# A helical minibinder against a shrimp hemicentin-2-like protein

The starting design is a 65-residue minibinder whose two helices, joined by a short loop, lie across strands and loops of a putative hemicentin-2-like protein from *Penaeus vannamei*. All structures and effects on binding described here are computed, not measured.

Target sequence, possibly one domain of the protein: MNLPLSPAVPMSSAYGVSGAPGKLPCVVIQRQLRDTPVLVLWYKDGARLPFFTLDLRESGDKKEFVDHDVRGRVRSDISGSFLAFDPLVGSDTGIYKCRVDFENSPTLAALVNLTVYGKEAVVVVDA

Starting binder: MKEEILKEMEREARGIYRLFLIILRELLNEGDATYEELEKLFKTFIENMEEAIEKYEKLLEEAEE

This is the structural model for those sequences.
Amino acid sequence: MNLPLSPAVPMSSAYGVSGAPGKLPCVVIQRQLRDTPVLVLWYKDGARLPFFTLDLRESGDKKEFVDHDVRGRVRSDISGSFLAFDPLVGSDTGIYKCRVDFENSPTLAALVNLTVYGKEAVVVVDA
Amino acid sequence: MKEEILKEMEREARGIYRLFLIILRELLNEGDATYEELEKLFKTFIENMEEAIEKYEKLLEEAEE
């Protein structure tokens, strides 16, 4: 991981199971109530290129720029509030950053630490 | 009908291109972009355009009925 983690950037945890759907929230979208988000960019493990980019500028039309590795498996809602995987795979485990550019306000970002378990890990009983 | 589909195609292509340019400019502004990063970005751009073209070709074929 080559990019530093800033104390001002919030981090949350998410958990999933391989073969099942999962969601990563972009909490930044909800925190900026007085400005309009225009771009949402998702990065994994400090990569310099986003693997999913969403253009929110055109009403009614969602414009996406999607990396090969996740094409067909990854969707966002129309507002950019979350990134949905269907299905999750084990290699999706990692630290994700959602970056949101706004019309007038400074860019904000948040981190999500995603862990994807194999199916046998989920069925292990509580003893 | 056909004209509306062509307008939608232009808007989607323009949107893909704009996003590509935003990402490319940010990468180049850092001054140390690698060949792998540039190759991946261009490949991603081409793949997104090909998917859009295929979608609208189907819509145009349906509109001719």

Both binder helices gather around target Phe65, touching it through Ile16, Leu19, Phe20 and Ile23 on the first and Leu41, Thr44, Phe45 and Asn48 on the second. Around this largely nonpolar centre, salt bridges reach target Arg48, Asp55, Asp61, Asp67 and Arg99. Every mutation is made in the binder, and each round is compared with the working design, the best up to that point.

## The centre and its charged rim

Round 1 combines Ile23Met, Ala33Trp, Asn48Tyr and Glu51Tyr. Ile23 rests against target Pro50 and Phe65, Ala33 grazes target Arg48, Asn48 hydrogen-bonds to the backbone of target Val66, and Glu51 lies against target Arg71. The variant is predicted to bind far more weakly and cannot be placed reliably. A bulky tyrosine at 48 may sacrifice the backbone bond, though any of the four mutations could contribute.

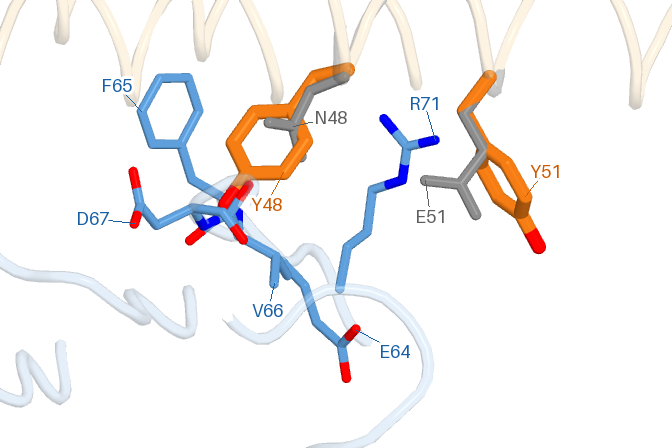
Asn48Tyr and Glu51Tyr, overlaid on the earlier pose near target Phe65, Val66 and Arg71, with old side chains gray, new ones orange and target residues blue. The close-ups each come from a single predicted structure, whose polar contacts are dashed; some don't hold up in repeat predictions, and the text doesn't count them.

Round 2 tries Glu51Tyr, beside target Arg71, with Glu8Arg and Glu26Asp. Glu8 sits near the like-charged target Asp61, while Glu26 pairs with target Arg99 but also approaches target Asp101. The modelled interaction gets stronger, and this becomes the working design. Arg8 lightly contacts Asp61, Tyr51 lies against Arg71, and the shorter Asp26 keeps its salt bridge without crowding Asp101. Relief of charge repulsion plausibly contributes.

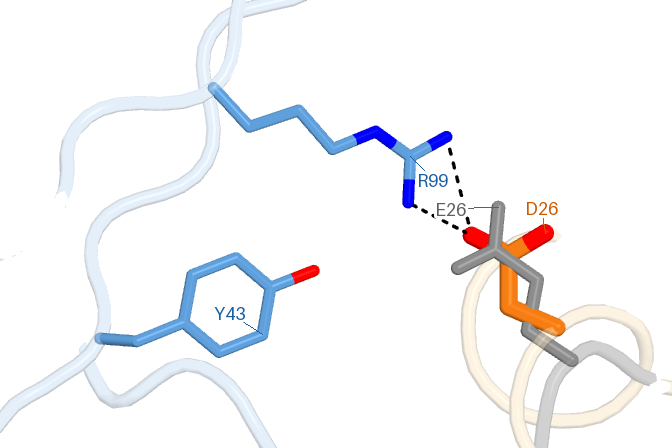
Glu26Asp beside target Tyr43 and Arg99.

Round 3 makes Ile16Phe, Leu27Glu, Glu30Ala and Leu41Ile. Ile16 and Leu41 touch target Phe65, both leucines touch target Leu49, and Leu27 and Glu30 meet target Arg48, the latter through a salt bridge. A large predicted loss follows, with no dependable binding geometry. Placing a charge against Leu49 while reshaping the centre may be too disruptive.

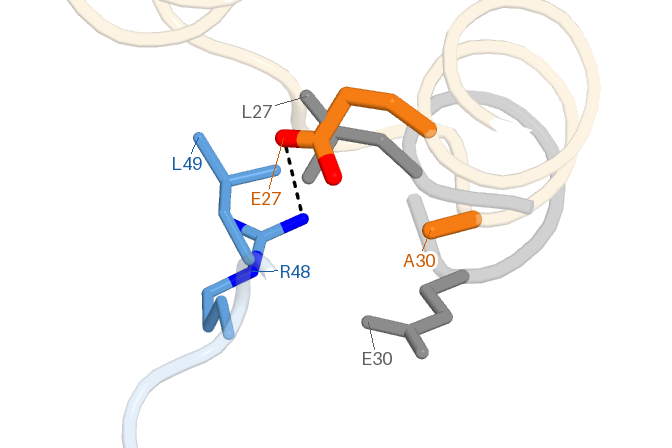
Leu27Glu and Glu30Ala with target Arg48 and Leu49.

Round 4 introduces Arg11Gln, Leu19Ala, Phe20Ala and Ala33Val. Arg11 pairs with target Asp61, Leu19 spans target Thr53, Asp55, Glu64 and Phe65, Phe20 also meets Phe65, and Ala33 skims target Arg48. The modelled interface deteriorates. The Asp61 bridge disappears, Ala19 reaches only Thr53 and Phe65, and binder Leu41 loses target Leu49. Both alanines still touch Phe65 but probably fill the space around it less well.

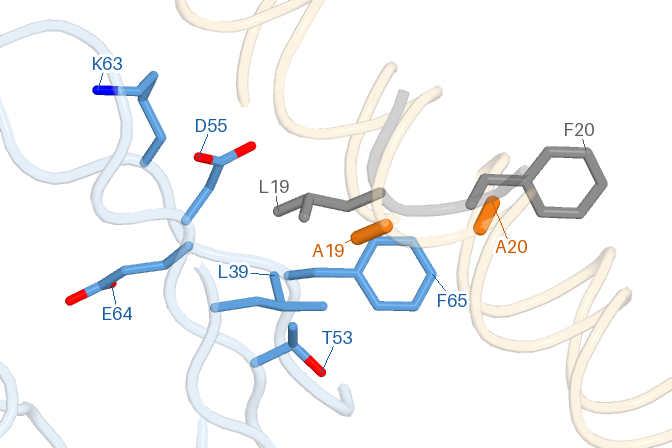
Leu19Ala and Phe20Ala facing target Thr53, Asp55, Glu64 and Phe65.

In round 5, Arg11Gln accompanies Phe20Lys and Leu41Ile, changing the partner of target Asp61 and two neighbours of target Phe65. Predicted binding is much weaker, and the binder's position becomes uncertain. Burying a lysine beside Phe65 would be costly because its charge must shed water, but that effect is not isolated.

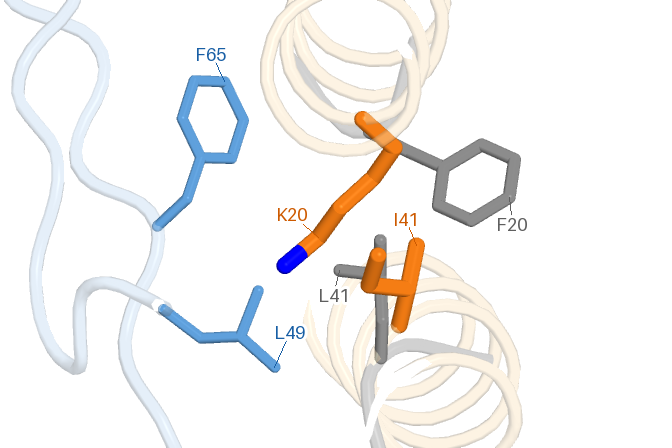
Leu41Ile and Phe20Lys near target Leu49 and Phe65.

## The helical faces and connecting loop

Round 6 brings Arg11Leu, Thr44Val, Phe45Met and Glu47Leu. Arg11 bridges to target Asp61, Thr44 and Phe45 flank target Phe65, and Glu47 brushes target His68 and Arg71. The result is a predicted loss. Val44 and Met45 retain Phe65, Val44 adds target Asp67, and Leu47 settles against His68, but Leu11 cannot form a salt bridge. The added contacts apparently fail to offset losing that bridge, the ring at 45, or both.

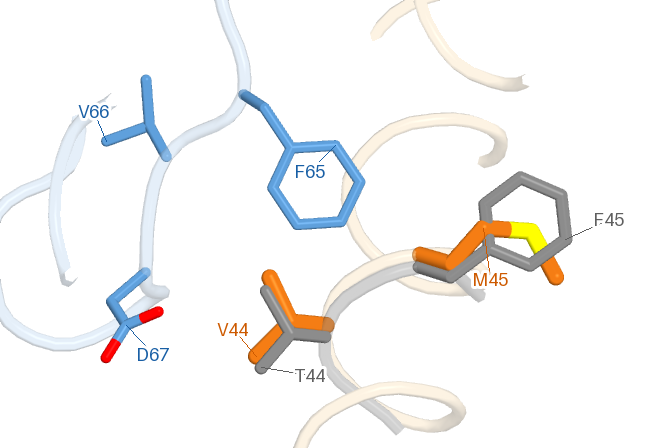
Thr44Val and Phe45Met alongside target Phe65, Val66 and Asp67.

Round 7 tests Ala33Ile, Leu41Met, Phe45Asn and Glu47Arg. Leu41 and Phe45 contact target Phe65, whereas Ala33 and Glu47 only graze the rim. The modelled interaction gets far weaker. Met41 and Asn45 still reach Phe65, and Arg47 rests on target His68, so the contacts do not explain the drop. A small polar amide may be a poor substitute for a ring in this nonpolar setting.

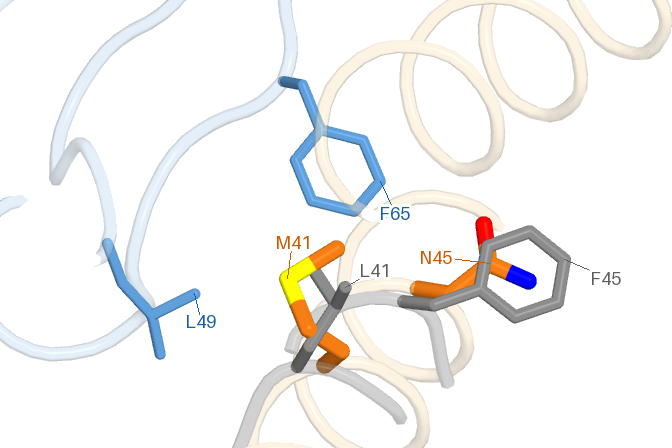
Leu41Met and Phe45Asn with target Leu49 and Phe65.

Round 8 consists of Ile23Leu, Leu27Met and Tyr51Gln. Ile23 touches target Pro50 and Phe65, Leu27 touches target Arg48 and Leu49, and Tyr51 covers target Arg71. The predicted loss is large. Yet all those contacts persist, and Gln51 adds a hydrogen bond to Arg71. The cause is unclear, though a poorer fit or the missing aromatic face could matter.

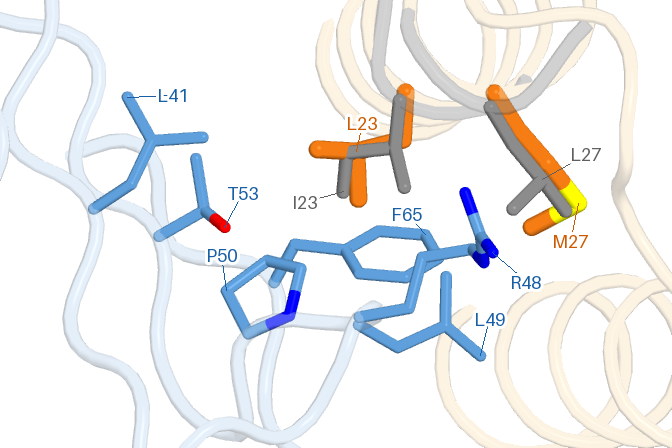
Ile23Leu and Leu27Met among target Arg48, Leu49, Pro50 and Phe65.

Round 9 applies Leu19Thr, Gly31Glu, Asp32Tyr and Leu41Tyr. Both leucines border target Phe65, and the backbones of loop residues Gly31 and Asp32 hydrogen-bond to target Arg48. This variant is predicted to bind much more weakly, with no trustworthy placement. The centre and the loop may both be disturbed.

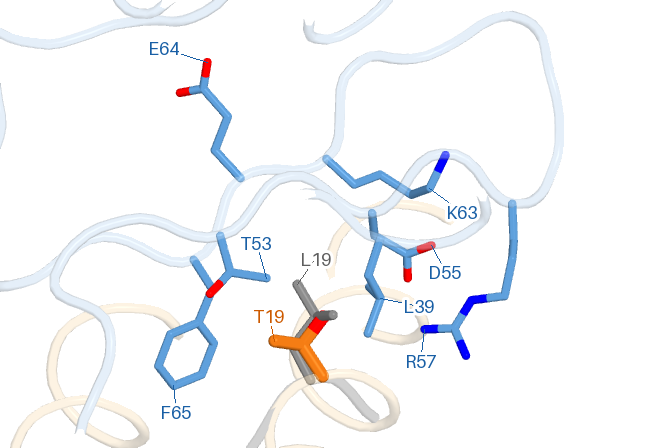
Leu19Thr opposite target Thr53, Asp55, Glu64 and Phe65.

Round 10 combines Glu12Gln, Glu30Met, Phe45Tyr and Glu47Asp. Glu12 has no steady partner, Glu30 pairs with target Arg48, Phe45 meets target Phe65, and Glu47 skims target His68 and Arg71. The modelled interface improves, and all four mutations are carried forward. Gln12 hydrogen-bonds to the backbone of target Lys62 and lies against target Lys63. Asp47 hydrogen-bonds to His68 and bridges to Arg71, while Met30 and Tyr45 stay against Arg48 and Phe65. The new polar links on both helices offer a likely explanation.

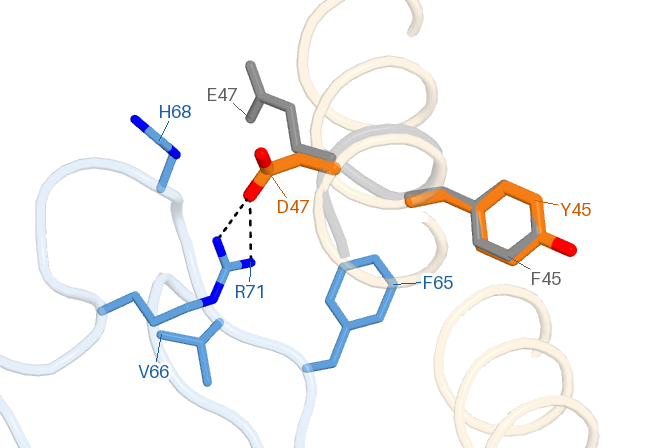
Glu47Asp and Phe45Tyr near target Phe65, His68 and Arg71.

## The target's strands and flanking charges

Round 11 makes Leu19Gly, Gly31Leu and Ala33Trp. Leu19 covers target Asp55, Glu64 and Phe65, and the Gly31 backbone bonds to target Arg48, which Ala33 brushes. Predicted binding falls sharply, leaving no well-defined complex. Glycine removes the side chain at 19 and tends to loosen helices, and either effect could contribute.

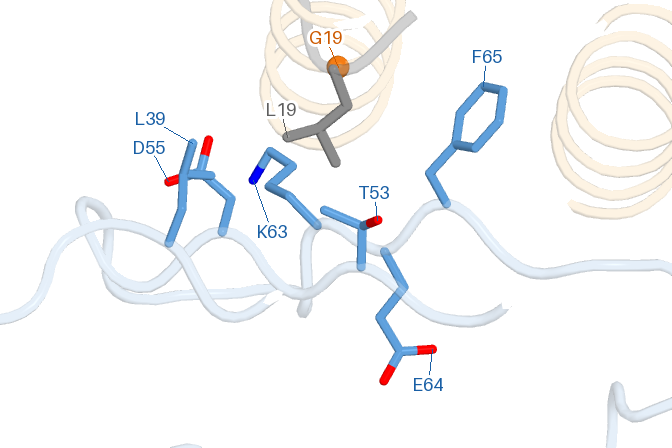
Leu19Gly, overlaid on the earlier pose beside target Asp55, Glu64 and Phe65.

Round 12 introduces Arg8Asn, Asp26Glu, Lys40Ile and Tyr51Glu. In the working design, Arg8, Asp26 and Lys40 form salt bridges with target Asp61, Arg99 and Asp67 respectively, and Tyr51 lies on target Arg71. The modelled interface deteriorates greatly. The bridges from 8 and 40 vanish, and Glu26 keeps Arg99 but again approaches target Asp101. Poorer charge matching is the probable cause.

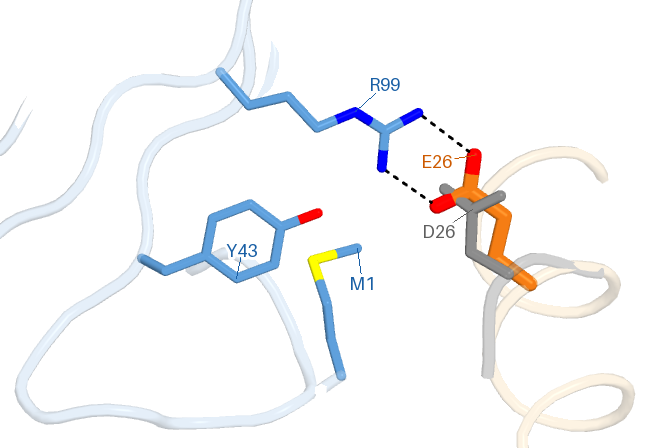
Asp26Glu with target Tyr43 and Arg99.

Round 13 tries Arg8Tyr, Gln12Met, Leu41Asp and Tyr56Phe. Arg8 and Tyr56 both bond to target Asp61, Gln12 bonds to the target Lys62 backbone, and Leu41 touches target Leu49 and Phe65. A large predicted loss results, and no reliable arrangement emerges. The mutations remove bonding groups from the rim and put a charge in the nonpolar centre, both probably unfavorable.

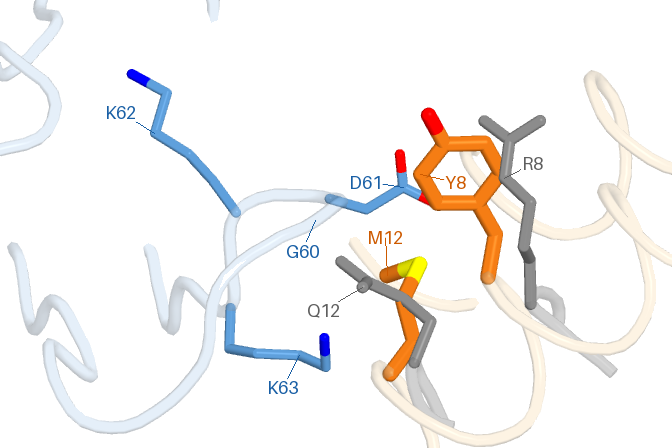
Gln12Met and Arg8Tyr, overlaid on the earlier pose near target Asp61, Lys62 and Lys63.

Round 14 tests Arg8Leu, Phe20Tyr, Leu41Pro and Tyr51Gln. Arg8 pairs with target Asp61, Phe20 and Leu41 adjoin target Phe65, and Tyr51 meets target Arg71. The modelled interaction becomes much weaker, and its geometry is unresolved. Proline is one suspect, since it interrupts the backbone hydrogen bonding of a helix.

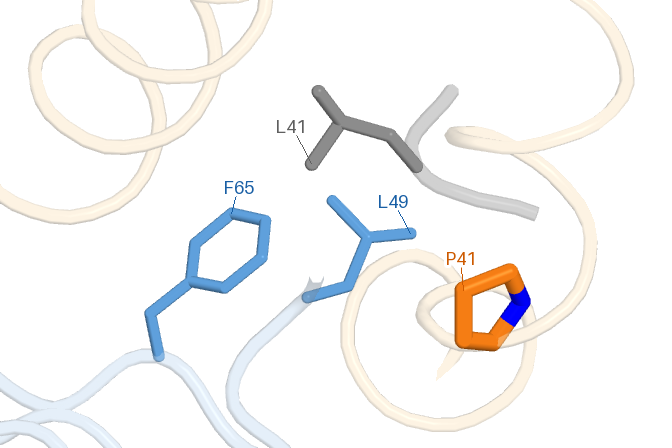
Leu41Pro, overlaid on the earlier pose with target Leu49 and Phe65.

Round 15 brings Arg11Met, Met30Glu, Gly31Arg and Tyr51Phe. Arg11 by now only grazes target Lys63, Met30 and Gly31 contact target Arg48, and Tyr51 rests on target Arg71. Predicted binding is essentially unchanged, so the working design stays. Phe51 keeps the Arg71 contact, suggesting that the ring matters more than the hydroxyl. Glu30 scarcely reaches Arg48 and Arg31 loses the backbone bond, so these contacts may be dispensable, unless opposing effects cancel.

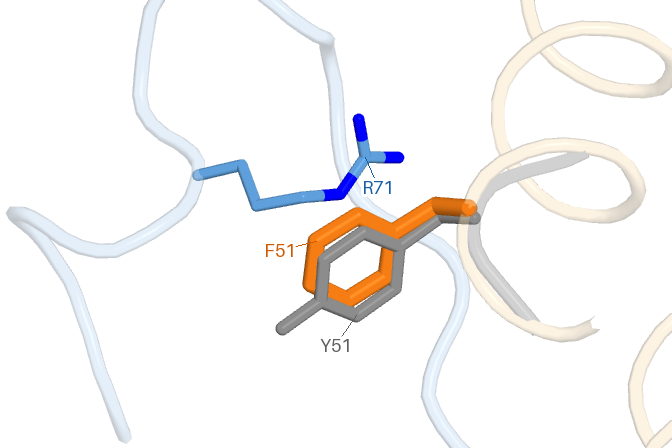
Tyr51Phe beside target Arg71.

## Along the first helix

Round 16 combines Lys2Arg, Glu10Lys, Gly15Ala and Leu19Ile. Lys2 and Glu10 have no steady target contact, Gly15 skims target Lys63, and Leu19 spans target Asp55, Glu64 and Phe65. The variant is predicted to bind more tightly and becomes the working design. Ala15 sits against Lys63, Ile19 exchanges Glu64 for target Thr53, and Arg2 and Lys10 remain unengaged. Closer packing and alanine's preference for helices may both help.

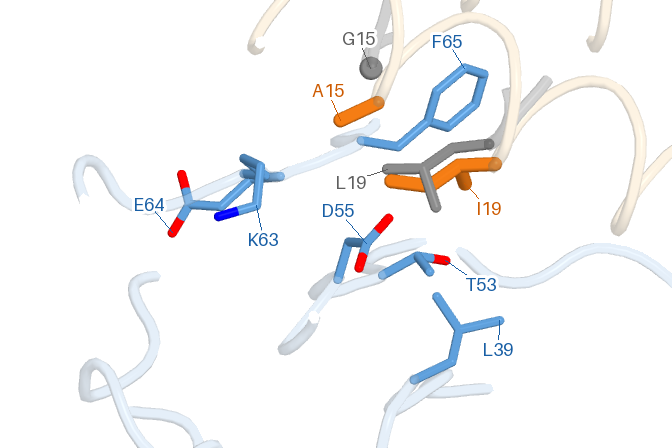
Leu19Ile and Gly15Ala facing target Thr53, Asp55, Lys63 and Phe65.

Round 17 applies Arg8Glu, Ile22Leu, Glu37Lys and Tyr51Asp, at positions touching target Asp61, Leu39, Arg48 and Arg71 respectively. There is a steep predicted loss, with no credible docking. The charge reversals at 8 and 37 probably turn attraction into repulsion, so little can be inferred about Leu22.

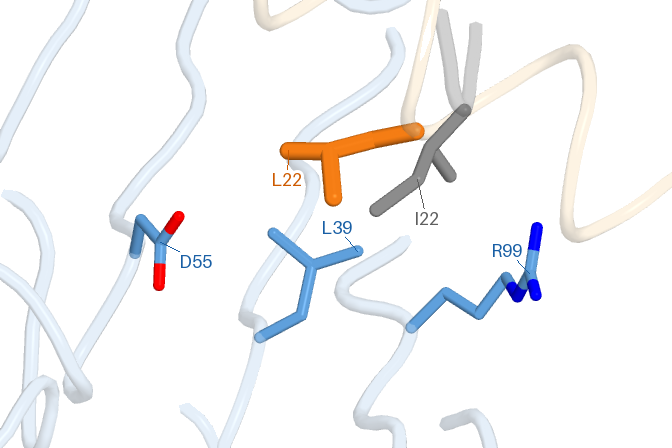
Ile22Leu near target Leu39, Asp55 and Arg99.

Round 18 makes Ile19Gly, Ala33Pro, Tyr45Phe and Tyr51Glu. Ile19 covers target Thr53, Asp55 and Phe65, Ala33 brushes target Arg48, Tyr45 meets Phe65, and Tyr51 meets target Arg71. The modelled interface deteriorates severely. Gly19 hardly reaches Phe65, and binder Gln12 loses its hold on target Lys62 and Lys63. Glu51 gains a salt bridge to Arg71, but this apparently cannot compensate for a loosened first helix.

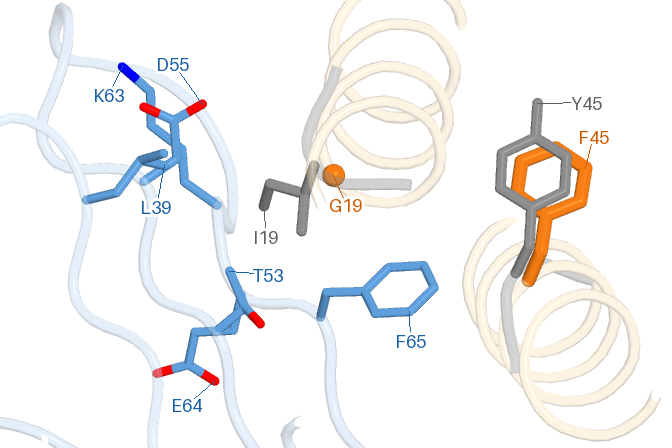
Ile19Gly and Tyr45Phe with target Thr53, Asp55, Lys63 and Phe65.

## The whole interface

The best design is that of round 16, which also carries the mutations of rounds 2 and 10. It is predicted to bind far more tightly than the start, with a confidently modelled interface.

Final binder: MREEILKRMKRQARAIYRIFLIILRDLLNMGDATYEELEKLFKTYIDNMEYAIEKYEKLLEEAEE

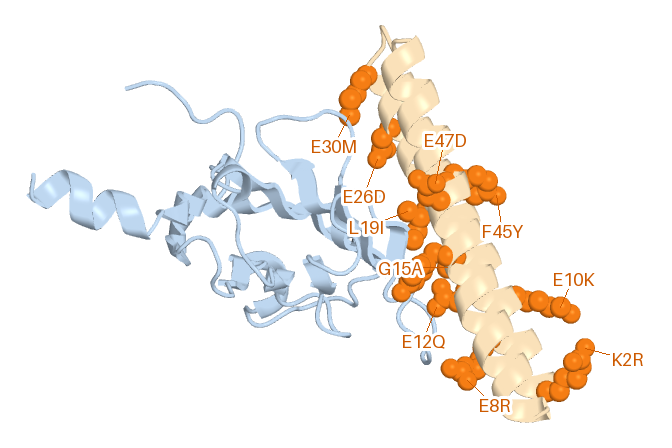
The final complex, with the target pale blue, the binder pale orange and side chains that differ from the start as orange spheres.

Because mutations always come in groups, preferences at single positions are inferences. The predictions favor a largely nonpolar enclosure for target Phe65, built from binder Ile16, Ile19, Phe20, Ile23, Leu41, Thr44 and an aromatic residue at 45. Isoleucine or leucine suits position 19, and every variant that replaces Leu41 shows a large predicted loss.

At the rim, they favor Arg8 opposite target Asp61, the short Asp26 opposite target Arg99, and an aromatic ring at 51 against target Arg71. Binder Gln12 and Asn48 supply amides that bond to the target backbone, and Ala15 fits against target Lys63. Binder Arg18, Glu37 and Lys40 retain salt bridges with target Asp55, Arg48 and Asp67.

The predictions disfavor small residues at 19, new charges beside Phe65, glycine or proline in the contacting stretches of helix, and like charges facing one another across the rim.